Q: The target is a DUF4843 domain-containing protein from Belliella, or possibly one domain of it: MKNFKYIIFLILCSLTTTACFEVYEERYSFTDKLVEFQNAVVTNNATGRNYPLINQRTVGTVSYQVNLIGGHMAQDQEISYRILEEESNAESGVHYSIANAGTFTIPANSSFGYIEVERLAFERPGSTNFILVLELEGNENVAPSNNHMRIGISL

The starting design is a 63-residue minibinder: WEMLYNRILMMKQMIYKMLHMLDQSEDAGSERTKMRIAMLQEMLWILNKQDNFAYEQMEKEAQ

Co-folded model of the target and the binder:
Amino acid sequence: MKNFKYIIFLILCSLTTTACFEVYEERYSFTDKLVEFQNAVVTNNATGRNYPLINQRTVGTVSYQVNLIGGHMAQDQEISYRILEEESNAESGVHYSIANAGTFTIPANSSFGYIEVERLAFERPGSTNFILVLELEGNENVAPSNNHMRIGISL
Amino acid sequence: WEMLYNRILMMKQMIYKMLHMLDQSEDAGSERTKMRIAMLQEMLWILNKQDNFAYEQMEKEAQ
């Protein structure tokens, strides 16, 4: 069994590498938790805005993914968000509906949460665009991402 | 700086796709999968710092 001591050596080297990785992970462990919109990561900002514009032009419900940075949390996190009224001209009950406006949940041990926006049927005057701008606020444990906390939804 | 910023965003998107696959996997609760998720989340944390820095440089260039 002359290969047995080489196998033991490889296992020991593996254990040493794991220990270094654990120290490295500890040094870079996440103390800050952030949330950001997936659409704000994958789509460039619209001209003159610090957020993208995402089309939701068909009647129905779309789920907007929100991503957690900083690692899974042991308990459900209720995340706050708001509508930027000064940048939005869409009206609740006219152009869109959000059943539980103002908050959504990131489940325990998950990287994702979702905000559901229902686009309602409405008559479009001329070529008018109706914009709904959402901004993440986070909670006591989770902050919004500086660059990706907003999306605009073009209804 | 815009090119670097866009590359950072592409890397974040790739990691989010991998996290989705791990969350949907049959062994999502295993220690191996938890360790892979933790490694991806550490990479995201680093990329987010680079994201913020690159964006700040882009804003400075626009001024």

Where do they meet?

A: The binder lays two helices across a site that includes the target's Tyr28, Glu36, Val41, Ile69, His72, Phe112 and the loop around Asn147. All structures and effects on binding here are computed predictions, not measurements.

Q: The binder's Glu42, in helix 2, lies against the target's Tyr28 and near the like charge of its Glu25. What does Glu42→Val do?

A: It scores about level with the starting design, which remains the running best. Valine makes no lasting contact, so relief from repulsion may be offset by the lost packing.

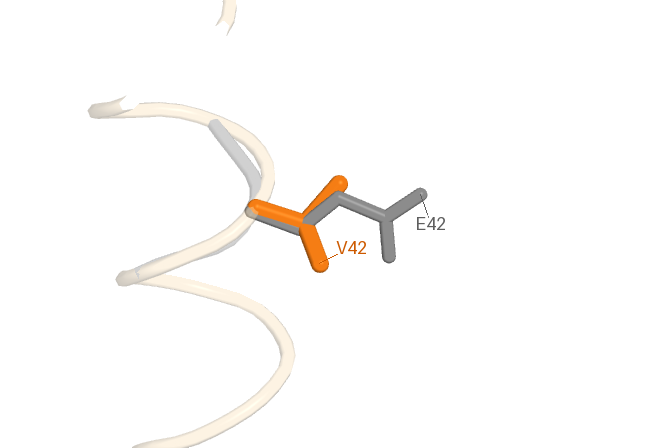
Glu42→Val, with no target residue near enough to draw; close-ups show old side chains in gray, new ones in orange and target residues in blue. Each close-up shows one of several predicted models, with close polar atoms joined by dashes; only those that persist from model to model count as bonds in the text.

Q: Met39, also in helix 2, has no consistent partner on the target. What about Met39→Val?

A: The prediction hardly moves. Valine finds no partner either, and binder Tyr16 slips off target Val41 at no evident cost.

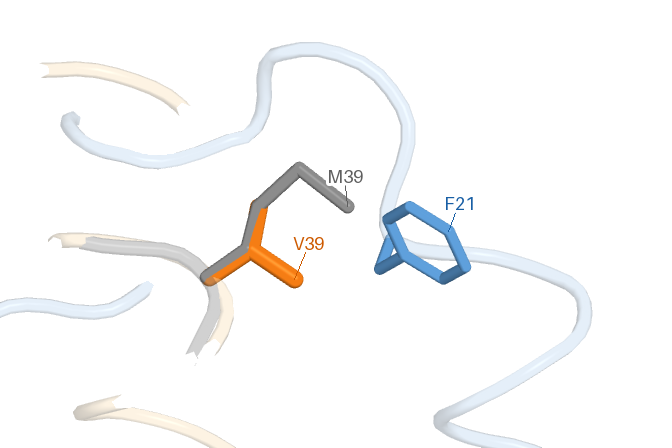
Met39→Val, with target Phe21.

Q: Tyr5, in helix 1, grazes the target's Asn147 and His148. How does Tyr5→Arg fare?

A: It comes out about even. Arginine hydrogen-bonds to target His148, but the binder repositions, its Asp51 losing a bond to target Asn147 and its Tyr16 leaving target Val41. Gain and losses may cancel.

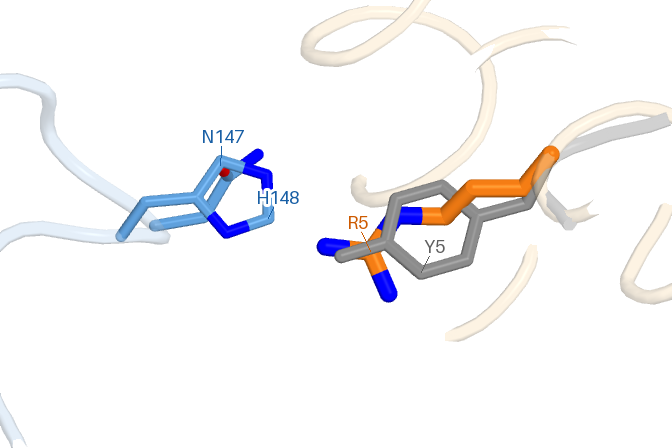
Tyr5→Arg, with target Asn147 and His148.

Q: In helix 2, Lys49 makes no regular contact, while Tyr55 rests on target Asn147. What happens with Lys49→Leu/Tyr55→Val?

A: The modelled interface improves, and this becomes the running best. Leu49 settles against the target's Tyr24 and Tyr28, Val55 still meets its Asn147, and the binder shifts, with its Lys12 now touching target Val41. Covering aromatic rings with leucine is a plausible gain, but neither mutation is tested alone.

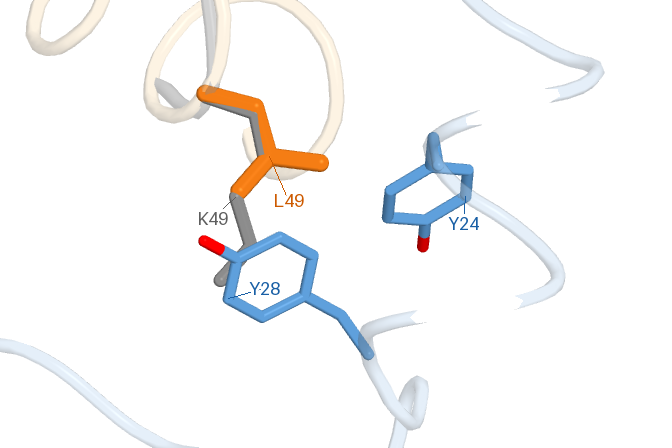
Lys49→Leu, with target Tyr24 and Tyr28.

Q: Met11 and Met14, in helix 1, have no stable hold on the target. What of Met11→Leu/Met14→Ile?

A: The design ties with the running best in silico. Neither branched replacement engages the target, which probably explains the tie.

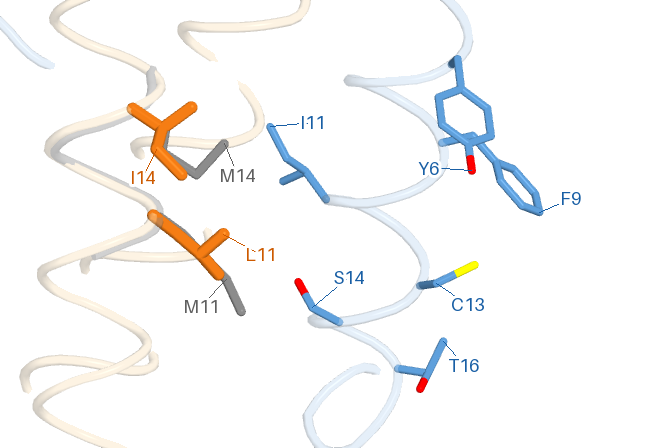
Met11→Leu/Met14→Ile, with target residues including Tyr6, Phe9 and Cys13.

Q: And Met11→Tyr, at that same unengaged position?

A: The score is much the same. Even a large ring with a hydroxyl picks up no persistent contact.

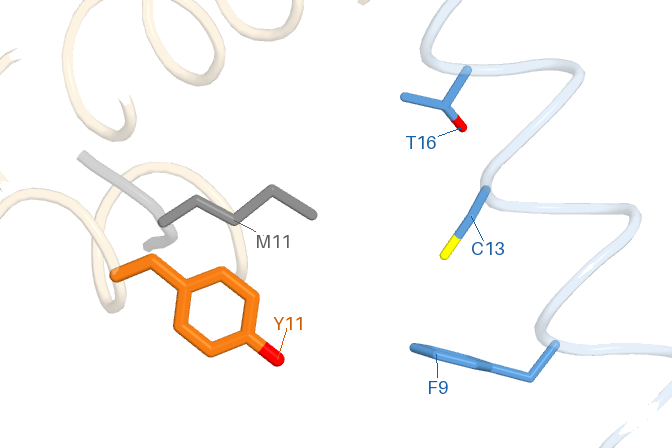
Met11→Tyr, with target Phe9, Cys13 and Thr16.

Q: Further along helix 1, Met18 has no fixed partner, while His20 hydrogen-bonds to target Gln65 and leans on both it and Phe112. What does Met18→Arg/His20→Arg give?

A: Predicted binding is essentially unchanged. The binder moves and its Lys12 leaves target Val41, but Arg20 keeps the bond to target Gln65 and the contact with Phe112, apparently standing in for histidine. Arg18 stays unengaged.

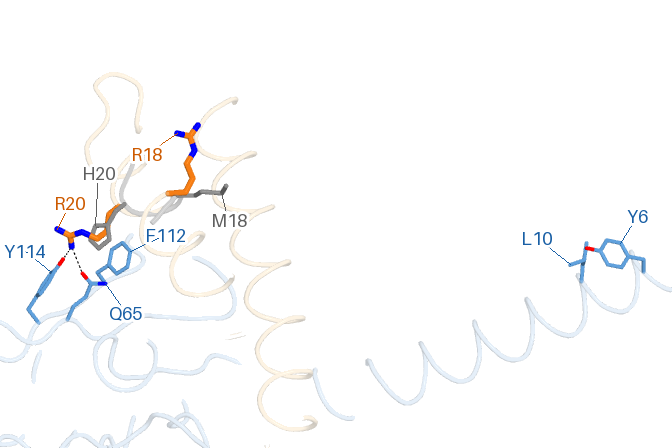
Met18→Arg/His20→Arg, with target residues including Gln65, Phe112 and Tyr114.

Q: Arg7, in helix 1, forms no dependable contact. How does Arg7→Gln compare?

A: It scores on a par with the running best. Glutamine has no partner either, so this positive charge seems dispensable.

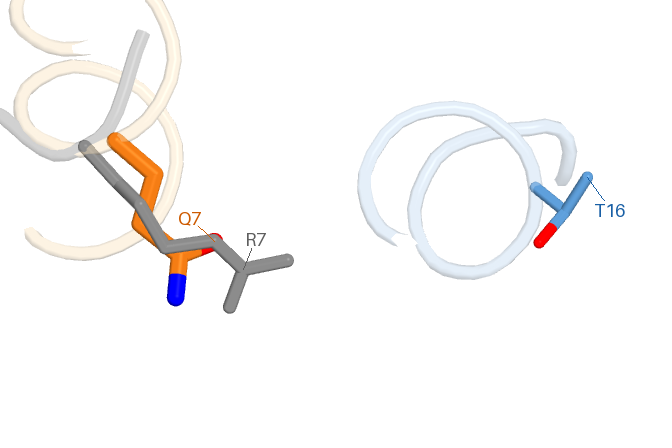
Arg7→Gln, with target Thr16.

Q: Leu9, in helix 1, sits against the target's Val41 and His148, while Met11 is unengaged. What follows from Leu9→Glu/Met11→Ala?

A: The design scores far below the running best. Glu9 hydrogen-bonds to target His148 but abandons Val41, and as the binder shifts, its Asp51 loses the bond to target Asn147. Putting a charge beside a hydrophobic valine is the likelier culprit, since position 11 tolerates other changes, though alanine there is not tested separately.

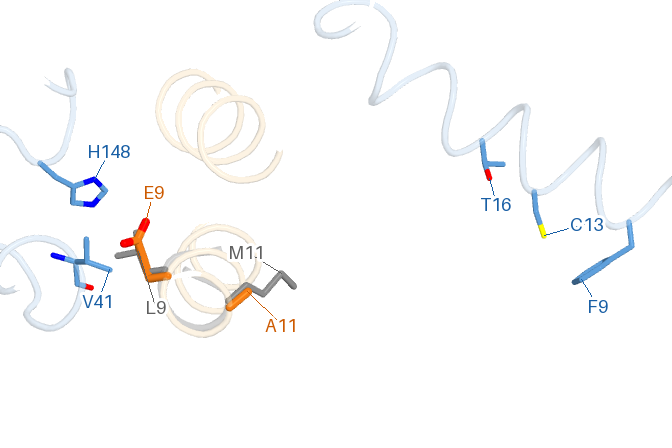
Leu9→Glu/Met11→Ala, with target residues including Val41 and His148.

Q: Asn6, in helix 1, just brushes target Asn44. What about Asn6→Glu?

A: The modelled interface holds steady. Glutamate loses that faint contact, which presumably contributes little.

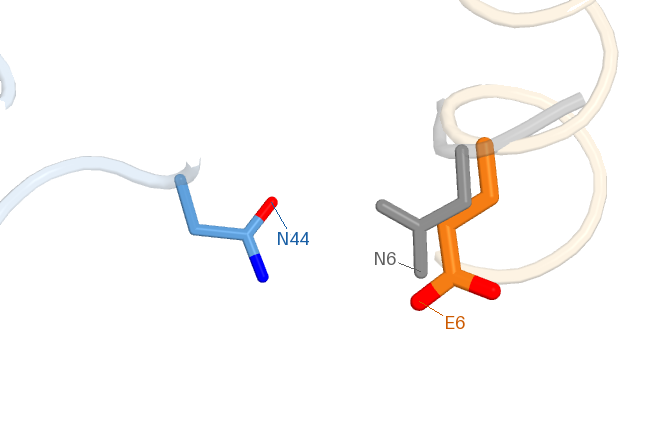
Asn6→Glu, with target Asn44.

Q: Met14 has no regular partner. What does Met14→Leu do alone?

A: It comes out level in the prediction. Leucine is equally unengaged, and a new contact between binder Ile46 and target Phe30 brings no clear benefit.

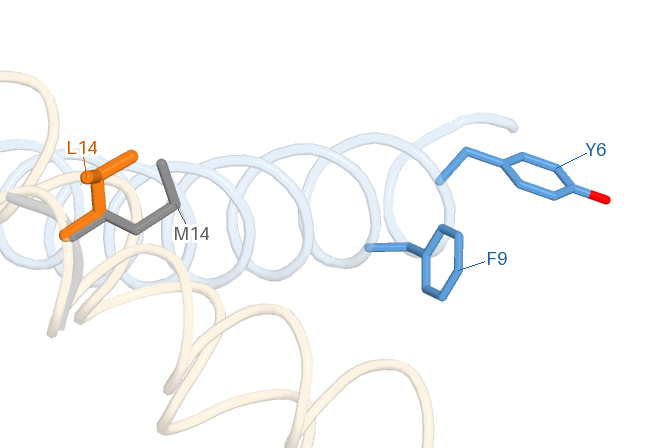
Met14→Leu, with target Tyr6 and Phe9.

Q: Trp45, in helix 2, spreads over the target's Tyr24, Tyr28, Ser29 and Asp32. How does Trp45→Asn fare?

A: It underperforms in silico. Asparagine touches only target Phe30, and a new contact between binder Leu40 and target Phe4 does not compensate. A small polar group probably cannot cover this partly aromatic surface as the broad indole ring does.

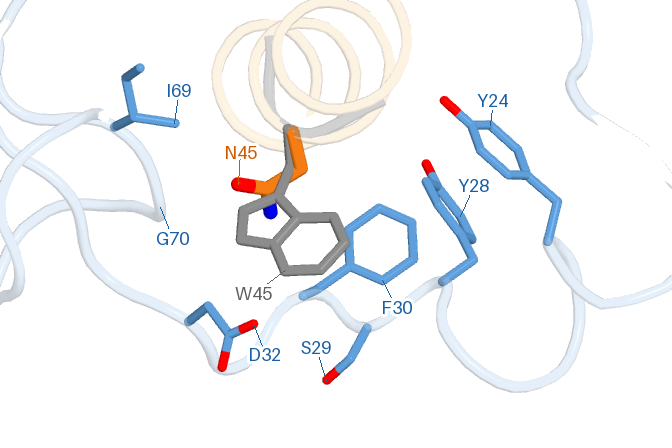
Trp45→Asn, with target residues including Tyr24, Tyr28, Ser29, Phe30 and Asp32.

Q: Tyr16, in helix 1, hydrogen-bonds to target Glu36 and lies against its Val41 and Asn67. What happens with Tyr16→Arg?

A: It is predicted to bind far more weakly. The binder cannot be placed reliably, so there are no new contacts to interpret. Arginine could in principle pair with glutamate, but may lack the shape needed here.

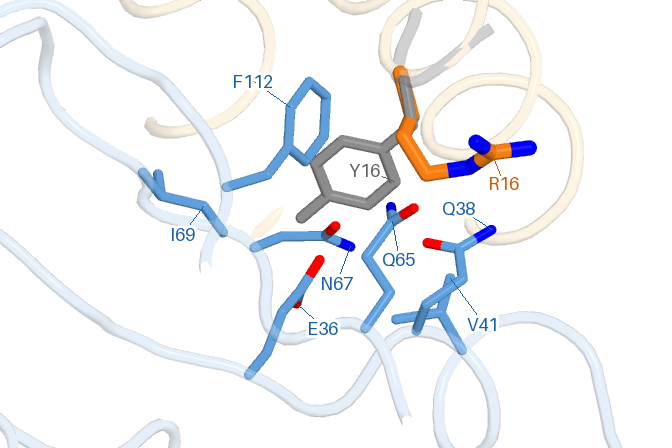
Tyr16→Arg, with target residues including Glu36, Val41 and Asn67.

Q: Asn52, in helix 2, hydrogen-bonds to target Asn147. What about Asn52→Asp?

A: It comes out ahead in the prediction and becomes the running best, keeping Leu49 and Val55. Aspartate hydrogen-bonds to the target's Tyr28 and Asn146 as well as Asn147. A carboxylate is a strong acceptor, which likely suits this cluster of donors better than an amide of similar size.

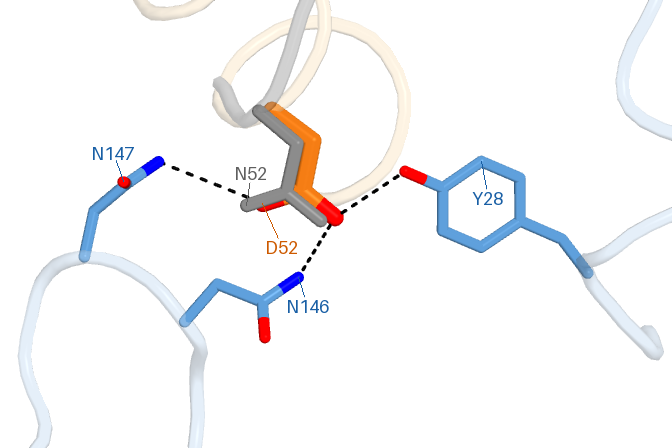
Asn52→Asp, with target Tyr28, Asn146 and Asn147.

Q: In this running best, Tyr16 bonds to target Glu36 and touches its Asn67. What does Tyr16→Phe do?

A: The modelled interface deteriorates sharply. The ring meets the target's Asn67 and Ile69 but cannot bond to Glu36. Along helix 1, Tyr5 leaves target His148, Lys12 leaves target Val41, and His20 loses its bond to target Gln65, although Phe53 in helix 2 gains target Tyr24. Taken with the arginine result, this suggests a need for a hydroxyl held in place by a rigid ring.

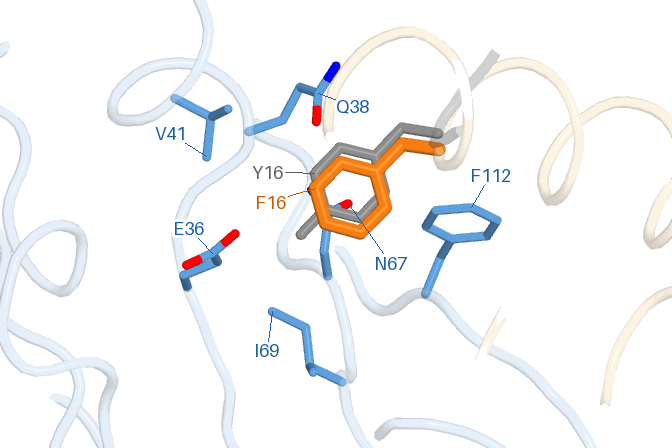
Tyr16→Phe, with target residues including Glu36, Asn67 and Ile69.

Q: Arg36, in the binder's helix 2, skims target Met1. How does Arg36→Lys compare?

A: It scores about the same. Lysine touches target Phe4, and binder Leu9 gains target His148, but this charge-preserving swap seems to matter little.

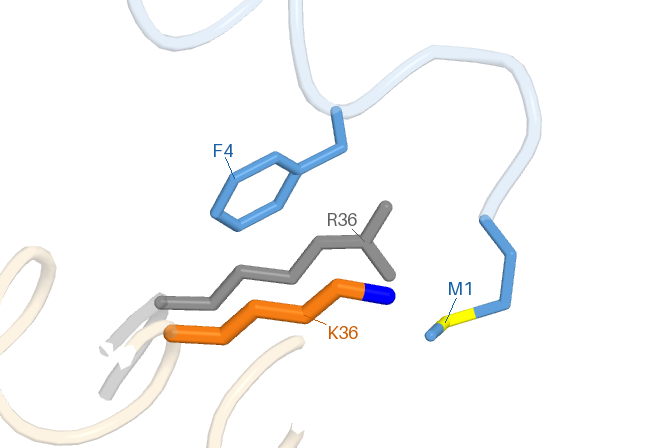
Arg36→Lys, with target Met1 and Phe4.

Q: Asp23, in helix 1, is in only glancing contact with the target's His72, Ser110, Ser111 and Phe112. What does Asp23→Glu give?

A: It outperforms the running best in silico and replaces it. Glutamate nestles against the target's His72, Ser110 and Ser111, hydrogen-bonding to His72 and to both the side chain and backbone of Ser111. Binder Phe53 also gains target Tyr24. The extra methylene probably carries the same charge into bonding range.

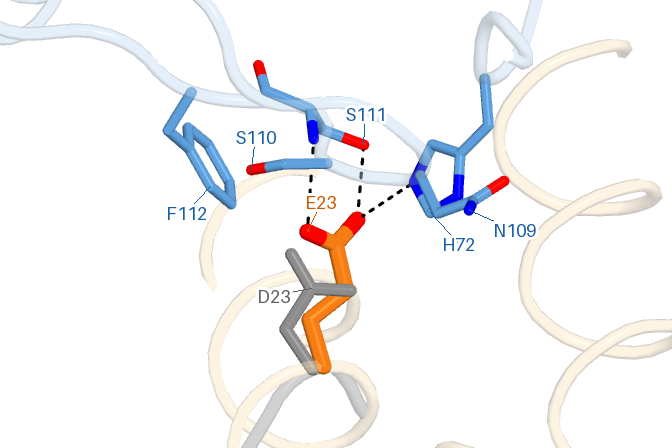
Asp23→Glu, with target residues including His72, Ser110 and Ser111.

Q: Leu44, in helix 2, rests against target Ile69. What about Leu44→Tyr?

A: It falls far behind in the prediction. Tyrosine keeps target Ile69 and hydrogen-bonds to target Glu36, but binder Tyr16 loses its own bond to that glutamate, and binder Tyr5 leaves target His148. The bulkier residue appears to compete with Tyr16, so its new bond comes at the expense of a more valuable one.

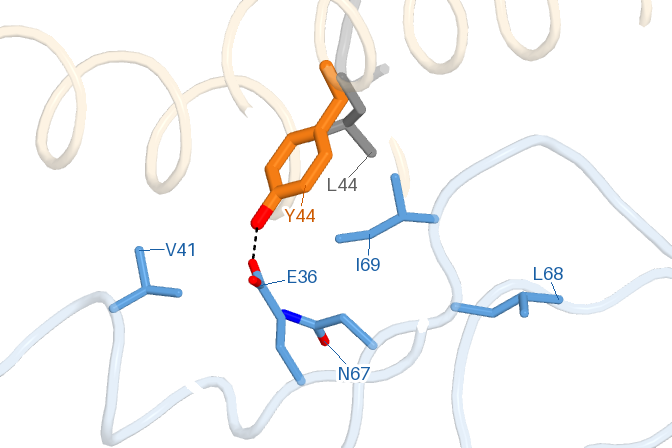
Leu44→Tyr, with target residues including Glu36 and Ile69.

Q: Glu23 bonds to the target's His72 and Ser111 and touches its Ser110. What happens with Glu23→Arg?

A: Predicted binding is much weaker, so Glu23 stays. Arginine merely lies against target Phe112, and a new contact between binder Leu40 and target Ile8 does not make up for the lost bonds. Length alone seems insufficient: these loops appear to want an acceptor, and arginine is a donor.

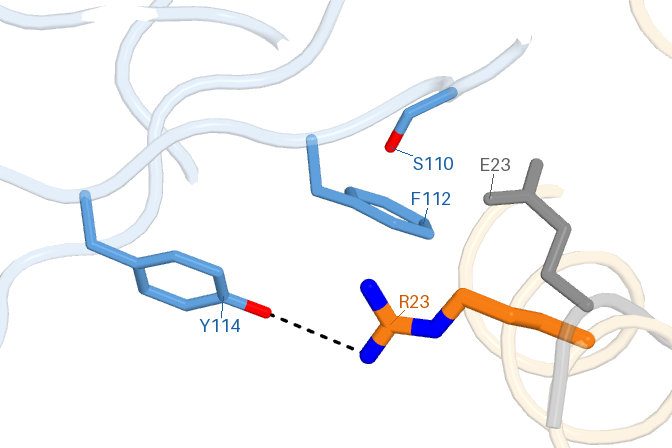
Glu23→Arg, with target Ser110, Phe112 and Tyr114.

Q: Which design is the best overall?

A: The one carrying Asp23→Glu/Lys49→Leu/Asn52→Asp/Tyr55→Val, which scores far above the start and has a confidently predicted interface: WEMLYNRILMMKQMIYKMLHMLEQSEDAGSERTKMRIAMLQEMLWILNLQDDFAVEQMEKEAQ

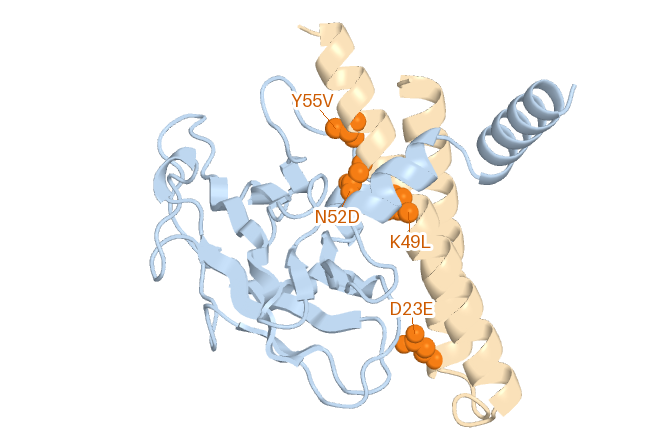
The final complex, with the target in pale blue, the binder in pale orange and side chains that differ from the start as orange spheres.

Q: What does this target want from a binder?

A: On helix 1, the predictions favor tyrosine at 16, bonded to target Glu36, and glutamate at 23, long enough to reach target His72 and Ser111. Position 9 probably needs a hydrophobic side chain against target Val41, while histidine or arginine serves at 20.

On helix 2, they favor a compact hydrophobic residue at 44 against target Ile69, a broad aromatic at 45 over the target's Tyr28 and Phe30, and aspartate at 52 beside its Tyr28, Asn146 and Asn147. Leucine at 49, covering target Tyr24 and Tyr28, is favored in combination with valine at 55. Binder Lys12 forms a salt bridge with target Glu36, and binder Gln41 bonds to the target backbone at Leu68, Gly70 and Gly71, though neither is tested by mutation.

The changes tried at binder positions 5, 6, 7, 14, 18, 36, 39 and 42 make little predicted difference, as do leucine and tyrosine at 11. The predictions argue against replacing Tyr16, crowding it from position 44, shrinking Trp45 to a small polar residue, putting arginine at 23 and, less certainly, placing a negative charge at 9.